# Mutating a nanobody against a cupin domain

The target was a cupin domain-containing protein from Actinomycetota, and the binder was a 123-residue nanobody.

Target sequence: MGATLYELAPDAPETRMHMHFGAEEMFFVLSGRPLFRNQQGNEELAPGDFVFCPEGRAGLHTFSNPTEEPAQILAISAGSFPDVVAYPEHGYAWVATRDPDPELLARGGDPGIIARFEIPIE

Starting nanobody: QVQLVESGGGLVQAGGSLRLSCAASGRTSNIYYMAWFRQAPGKEREFVAAVNVDGNPKYADSVKGRFTISRDNAKNTVFLQMNSLKPEDTAVYYCAAIAWDSGYLPGRFLVYWGQGTQVTVSS

At the starting site, the nanobody covered a target loop and short helix bearing Pro100, Pro102 and Leu105, while its third binding loop, CDR3, reached the target's strand residues Tyr6 and His20. Numbering is sequential along each chain, not an antibody scheme, and all mutations were in the binder.

All structures and binding effects here are model predictions, so experiments might disagree. Each trial modified the best design so far, called the reference.

## Trial 1: Tyr33Met, Phe109Trp

For binding, methionine in place of Tyr33 with tryptophan in place of Phe109 was predicted to be beneficial. In CDR1, Met33 stayed against target Pro102. In CDR3, the larger ring kept target Pro100 and exchanged Gly112 for Pro111. Broad aromatic faces suit prolines, though either mutation could explain the gain. Both were carried forward.

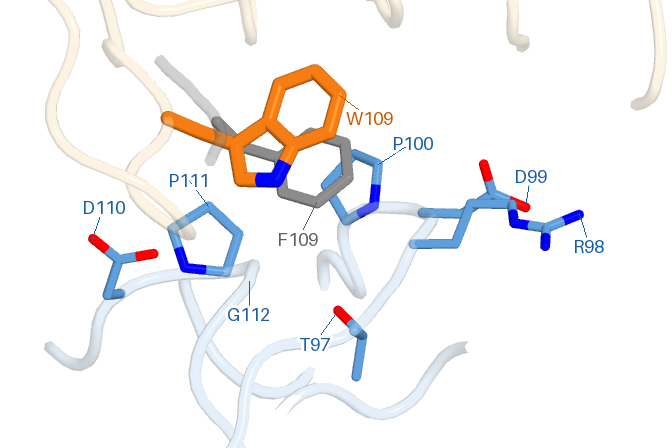
Tryptophan in place of Phe109 near target Pro100 and Pro111, with the old side chain gray, the new orange and target residues blue. In every panel, a dashed line is a polar contact in that particular model; the text goes by what most predictions agree on, which may be fewer bonds.

## Trial 2: Tyr32Glu, Ile98Lys, Arg108Tyr, Trp109Tyr

With glutamate in place of Tyr32, lysine in place of Ile98 and tyrosine in place of both Arg108 and Trp109, predicted binding fell far below the reference. No reliable pose emerged. Ile98 had nestled against target Pro100, Leu105 and Pro111, probably an unfavorable spot for a charge.

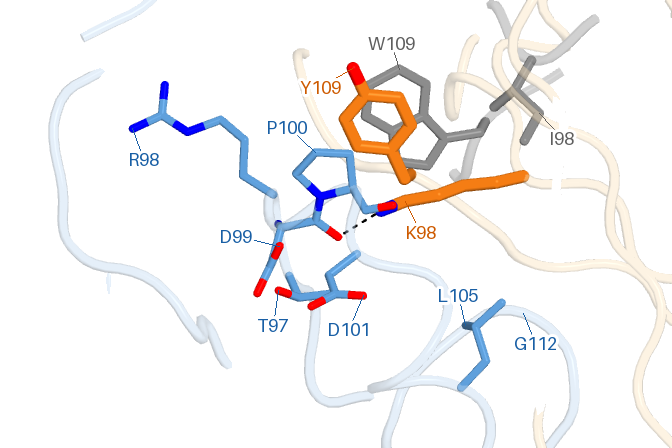
Tyrosine in place of Trp109 and lysine in place of Ile98, near target Pro100 and Leu105.

## Trial 3: Tyr32Met, Tyr104Arg

The variant with methionine in place of Tyr32 and arginine in place of Tyr104 was predicted to engage the target less strongly than the reference. Its placement was uncertain. Tyr32 had hydrogen-bonded to target Asp99, and Tyr104 to target His18, Glu25 and His61, bonds the replacements may not have reproduced.

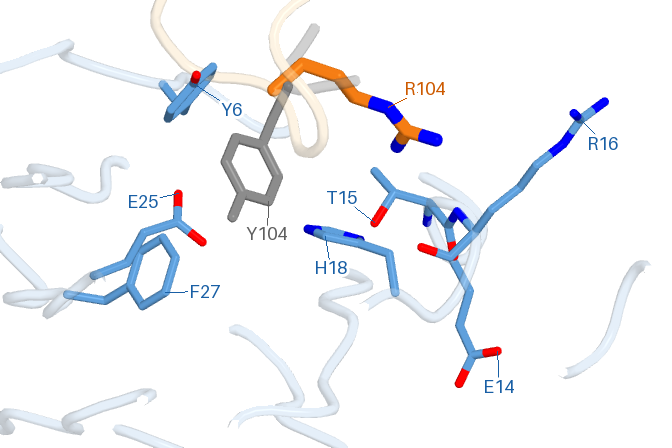
Arginine in place of Tyr104, overlaid on the reference pose near target His18 and Glu25.

## Trial 4: Tyr32Gly, Tyr104Pro, Pro106Ile

According to the model, glycine in place of Tyr32, proline in place of Tyr104 and isoleucine in place of Pro106 greatly decreased binding. Tyr104 had rested against target Tyr6, His18 and Phe27, and Pro106 against target His18 and His20. Changing both may have reshaped CDR3, but no dependable structure confirmed this.

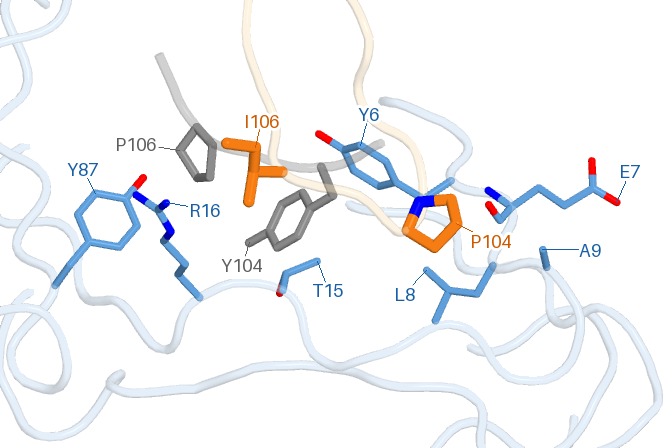
Proline in place of Tyr104 and isoleucine in place of Pro106, overlaid on the reference pose near target Tyr6 and Tyr87.

## Trial 5: Ile98Leu, Tyr104Phe, Arg108Lys

With leucine in place of Ile98, phenylalanine in place of Tyr104 and lysine in place of Arg108, the nanobody was predicted to bind worse. These conservative CDR3 mutations left the pose unresolved. Losing Tyr104's hydrogen-bonding hydroxyl was one possible cost.

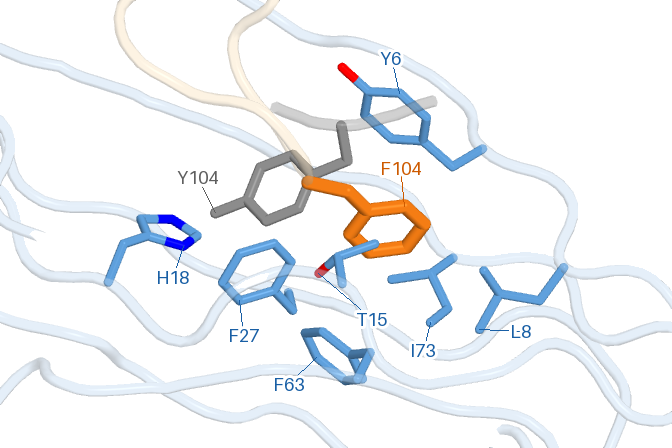
Phenylalanine in place of Tyr104, near target Tyr6, His18 and Phe27.

## Trial 6: Ser102Ala, Leu105Phe

Alanine in place of Ser102 with phenylalanine in place of Leu105 was detrimental to modelled binding. Binder residue 102 remained peripheral, while 105 left target Tyr87 and Trp94 for His18, Phe27 and a backbone hydrogen bond to Thr15. The pose shifted and binder Tyr104 lost its aromatic packing, perhaps outweighing the new contacts.

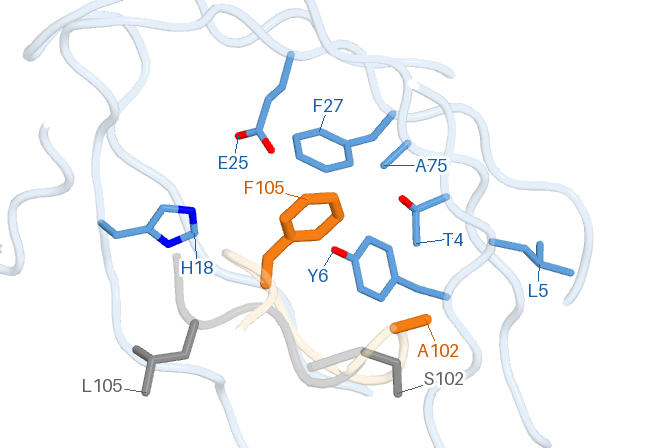
Phenylalanine in place of Leu105 and alanine in place of Ser102 near target Tyr6 and Phe27, with the old binder overlaid on the new pose.

## Trial 7: Tyr32His, Ser102Gly

The variant with histidine in place of Tyr32 and glycine in place of Ser102 underperformed the reference in predicted binding. The shorter His32 still met target Pro100 but lost the bond to Asp99. In the shifted pose, binder Tyr104 left target His18 and Phe27, and a new salt bridge from binder Lys58 to target Glu103 apparently did not compensate.

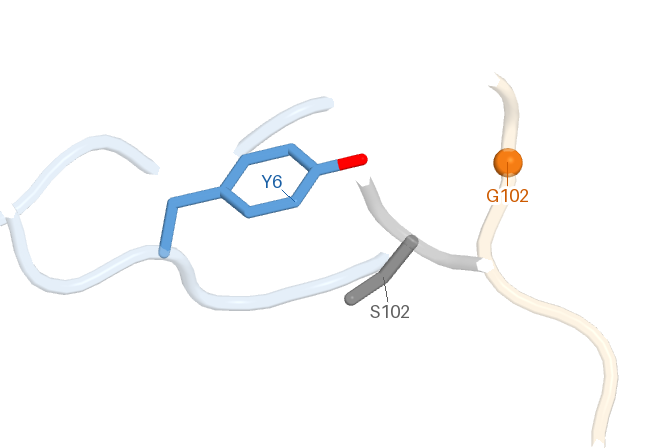
Glycine in place of Ser102 near target Tyr6, with the old binder overlaid on the new pose.

## Trial 8: Tyr32Gln, Asp101Ser, Tyr104Ile, Arg108Asp

With glutamine in place of Tyr32, serine in place of Asp101, isoleucine in place of Tyr104 and aspartate in place of Arg108, the modelled nanobody engaged the target less strongly. It could not be placed reliably. Its Asp101 and Arg108 had only grazed the target, making the lost tyrosines likelier causes.

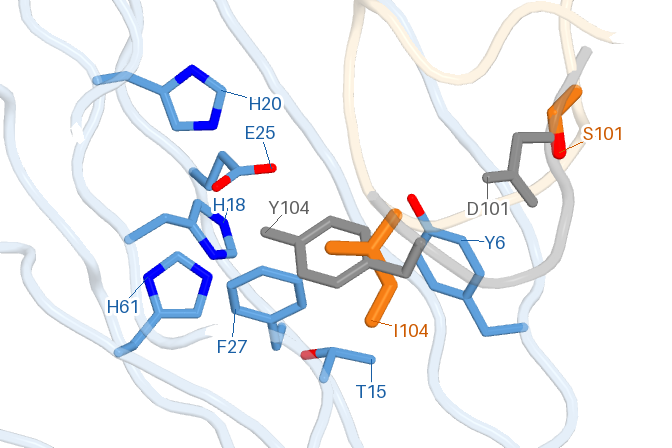
Isoleucine in place of Tyr104 and serine in place of Asp101, near target Tyr6 and His18.

## Trial 9: Tyr32Asp, Lys58Arg

In the model, aspartate in place of Tyr32 and arginine in place of Lys58 decreased binding. The pose was uncertain. Arginine could in principle preserve Lys58's salt bridge from CDR2 to target Asp101, whereas the new aspartate might repel target Asp99.

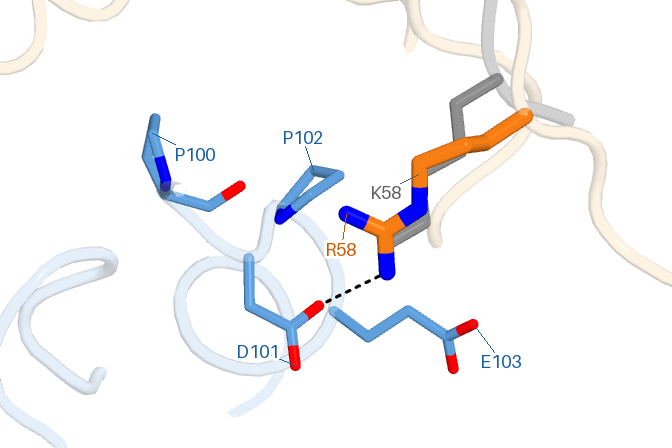
Arginine in place of Lys58, near target Asp101 and Glu103.

## Trial 10: Ser102Leu, Tyr104Ile, Trp109Ile

The variant with leucine in place of Ser102 and isoleucine in place of both Tyr104 and Trp109 was predicted to bind far worse. No trustworthy pose resulted. Branched isoleucine may have been a poor substitute for flat rings against the target's strands and its Pro100 and Pro111.

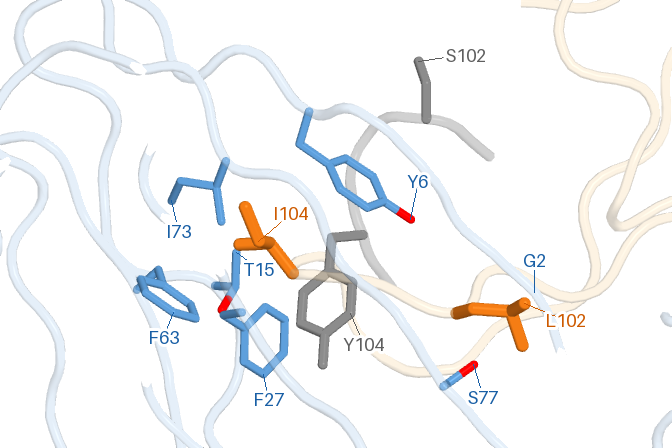
Isoleucine in place of Tyr104 and leucine in place of Ser102, near target Tyr6 and Phe27.

## Trial 11: Tyr32Asn, Ile98Tyr, Tyr104Met

For predicted binding, asparagine in place of Tyr32, tyrosine in place of Ile98 and methionine in place of Tyr104 were together highly detrimental. The geometry was unresolved, but lost tyrosine hydrogen bonds or crowding near target Leu105 could have contributed.

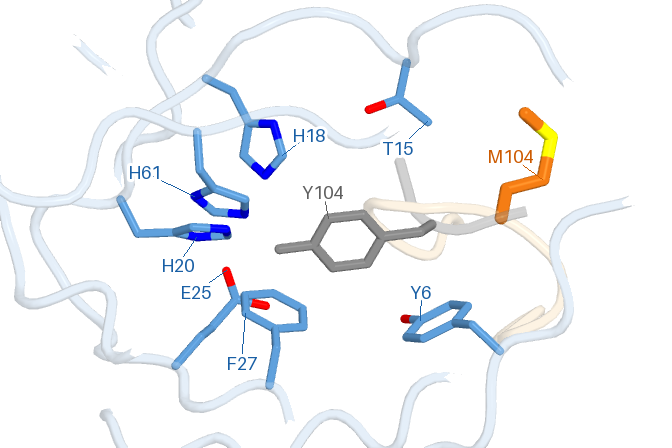
Methionine in place of Tyr104, near target His18, Glu25 and His61.

## Trial 12: Lys58Gln, Leu105Met, Gly107Pro

With glutamine in place of Lys58, methionine in place of Leu105 and proline in place of Gly107, predicted binding far outperformed the reference. The pose shifted. Where the leucine had touched target Tyr87 and Trp94, Met105 lay among target Tyr6, Thr15, Phe27 and Phe63, largely the patch that binder Tyr104 now vacated. Flexible, sulfur-containing methionine often fits well among aromatic rings.

Pro107 met target Tyr6 and may have stiffened CDR3, while Gln58 traded the salt bridge for contact with target Pro102. No mutation could be credited separately, and all three entered the reference.

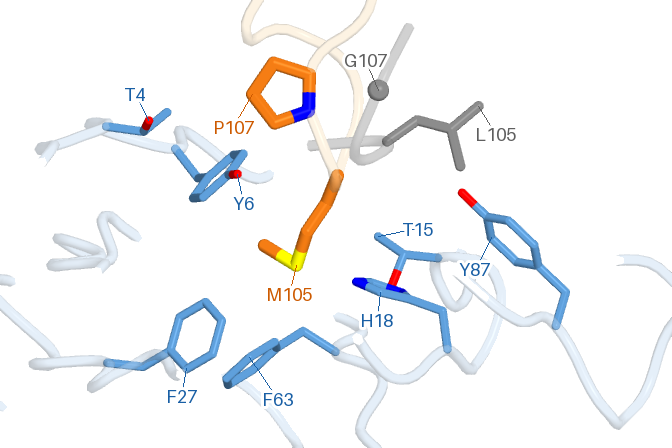
Methionine in place of Leu105 and proline in place of Gly107, near target Tyr6, Phe27 and Phe63.

## Trial 13: Gly103Ser, Tyr104Pro, Leu110Lys, Val111Ala

The variant with serine in place of Gly103, proline in place of Tyr104, lysine in place of Leu110 and alanine in place of Val111 was predicted to engage the target more strongly. Tyr104 had only skimmed target Tyr6 since the shift, which probably made it replaceable. Ser103 and Pro104 brushed that same residue, Lys110 made no lasting contact, and the smaller Ala111 kept target Leu105 but lost Pro111.

Elsewhere, binder Arg108 settled against target Trp94, and binder Trp109 hydrogen-bonded to the target's Arg98 backbone, although other contacts went, including binder Tyr32's bond to target Asp99. The benefit may therefore have been indirect. All four mutations were kept.

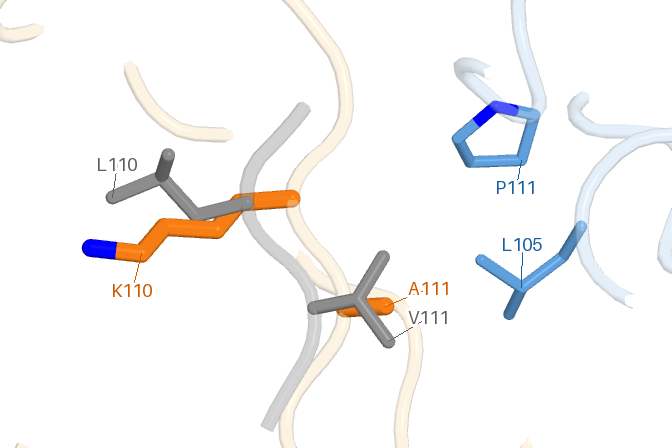
Alanine in place of Val111 and lysine in place of Leu110, with target Leu105 and Pro111.

## Trial 14: Tyr32Ser, Met105Trp, Pro106Phe, Ala111Leu

According to the model, serine in place of Tyr32, tryptophan in place of Met105, phenylalanine in place of Pro106 and leucine in place of Ala111 sharply decreased binding. No clear pose emerged. The bulky rings may not have fitted beside target Phe27, Phe63, His18 and His20.

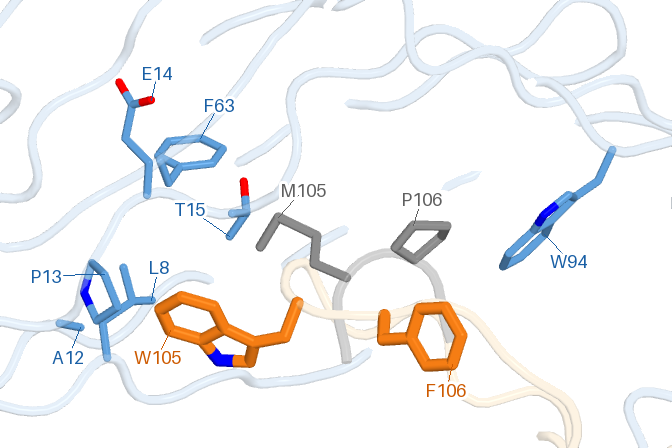
Tryptophan in place of Met105 and phenylalanine in place of Pro106, near target Phe63 and Trp94.

## Trial 15: Tyr32His, Met105Glu, Arg108Lys

With histidine in place of Tyr32, glutamate in place of Met105 and lysine in place of Arg108, the nanobody was predicted to bind much worse. His32 retained target Pro100, but Glu105 abandoned the aromatic patch for a salt bridge with target Arg16, and Lys108 moved from target Trp94 to Tyr6. The new polar contacts seemingly could not repay the lost hydrophobic packing.

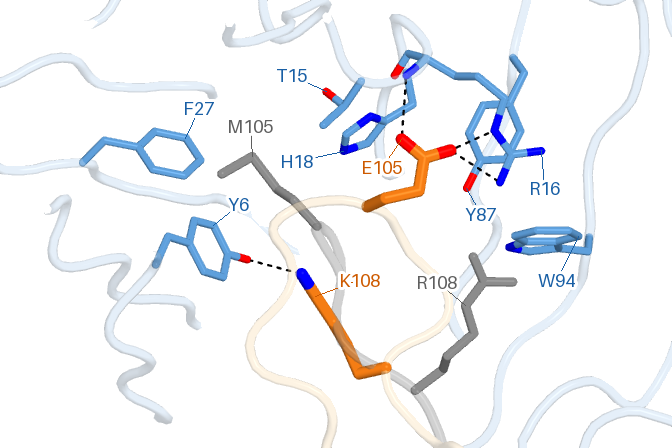
Glutamate in place of Met105 and lysine in place of Arg108, near target Tyr6, Arg16 and Trp94.

## Trial 16: Tyr32Phe, Ala50Ile, Pro107Leu

Phenylalanine in place of Tyr32, isoleucine in place of Ala50 and leucine in place of Pro107 were together very detrimental to computed binding. Without a reliable pose, the cause stayed open. Isoleucine in CDR2 might have crowded target Pro102, which Ala50 had touched, or losing proline might have loosened CDR3.

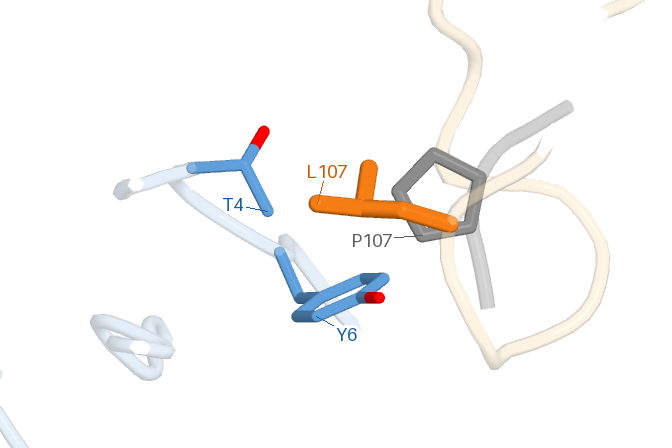
Leucine in place of Pro107, near target Thr4 and Tyr6.

## Trial 17: Tyr32Met, Ile98Leu, Ser103Arg, Pro107Asp

With methionine in place of Tyr32, leucine in place of Ile98, arginine in place of Ser103 and aspartate in place of Pro107, predicted binding trailed the reference badly. Placement was again uncertain. The first two mutations may have disturbed packing around target Pro100, while the others added charges at positions bordering target Tyr6.

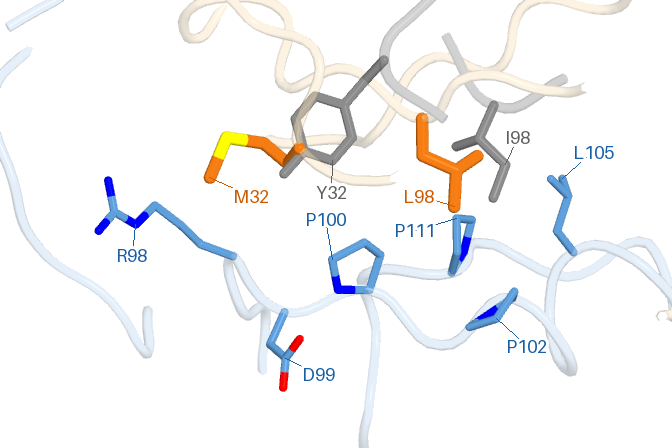
Leucine in place of Ile98 and methionine in place of Tyr32, near target Pro100, Leu105 and Pro111.

## The final design

The trial 13 design was best overall, combining the mutations from trials 1, 12 and 13. It was predicted to bind far better than the start, with a confidently modelled interface.

Final nanobody: QVQLVESGGGLVQAGGSLRLSCAASGRTSNIYMMAWFRQAPGKEREFVAAVNVDGNPQYADSVKGRFTISRDNAKNTVFLQMNSLKPEDTAVYYCAAIAWDSSPMPPRWKAYWGQGTQVTVSS

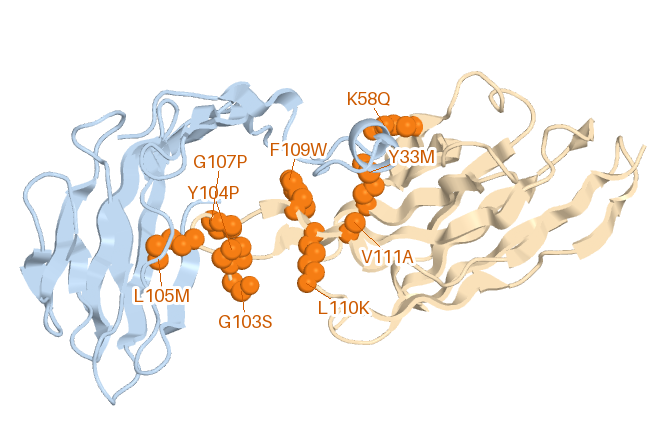
The final complex, with the target pale blue, the binder pale orange and side chains that differ from the start as orange spheres.

## What this target wants

The predictions favor mostly nonpolar cover for the target's Pro100, Pro102 and Leu105. On the binder, that means aromatic Tyr32 and Trp109, hydrophobic Met33 and Ile98, small Ala50 and Ala111, neutral Gln58, and the framework rings Phe37, Phe47 and Trp113.

Across the strands, they favor a flexible hydrophobic methionine at binder position 105 among target Tyr6, Phe27 and Phe63. Binder Pro106 meets target His18 and His20, Pro107 may shape the loop, and Arg108 lies against target Trp94.

They argue against charges or large rings at binder positions 98 and 105, extra bulk at 50, and replacing Tyr32, Pro106 or Trp109, although none of these changes was tested alone. Binder position 104 appears to depend on context: the predictions favor keeping its tyrosine until another residue occupies the aromatic patch.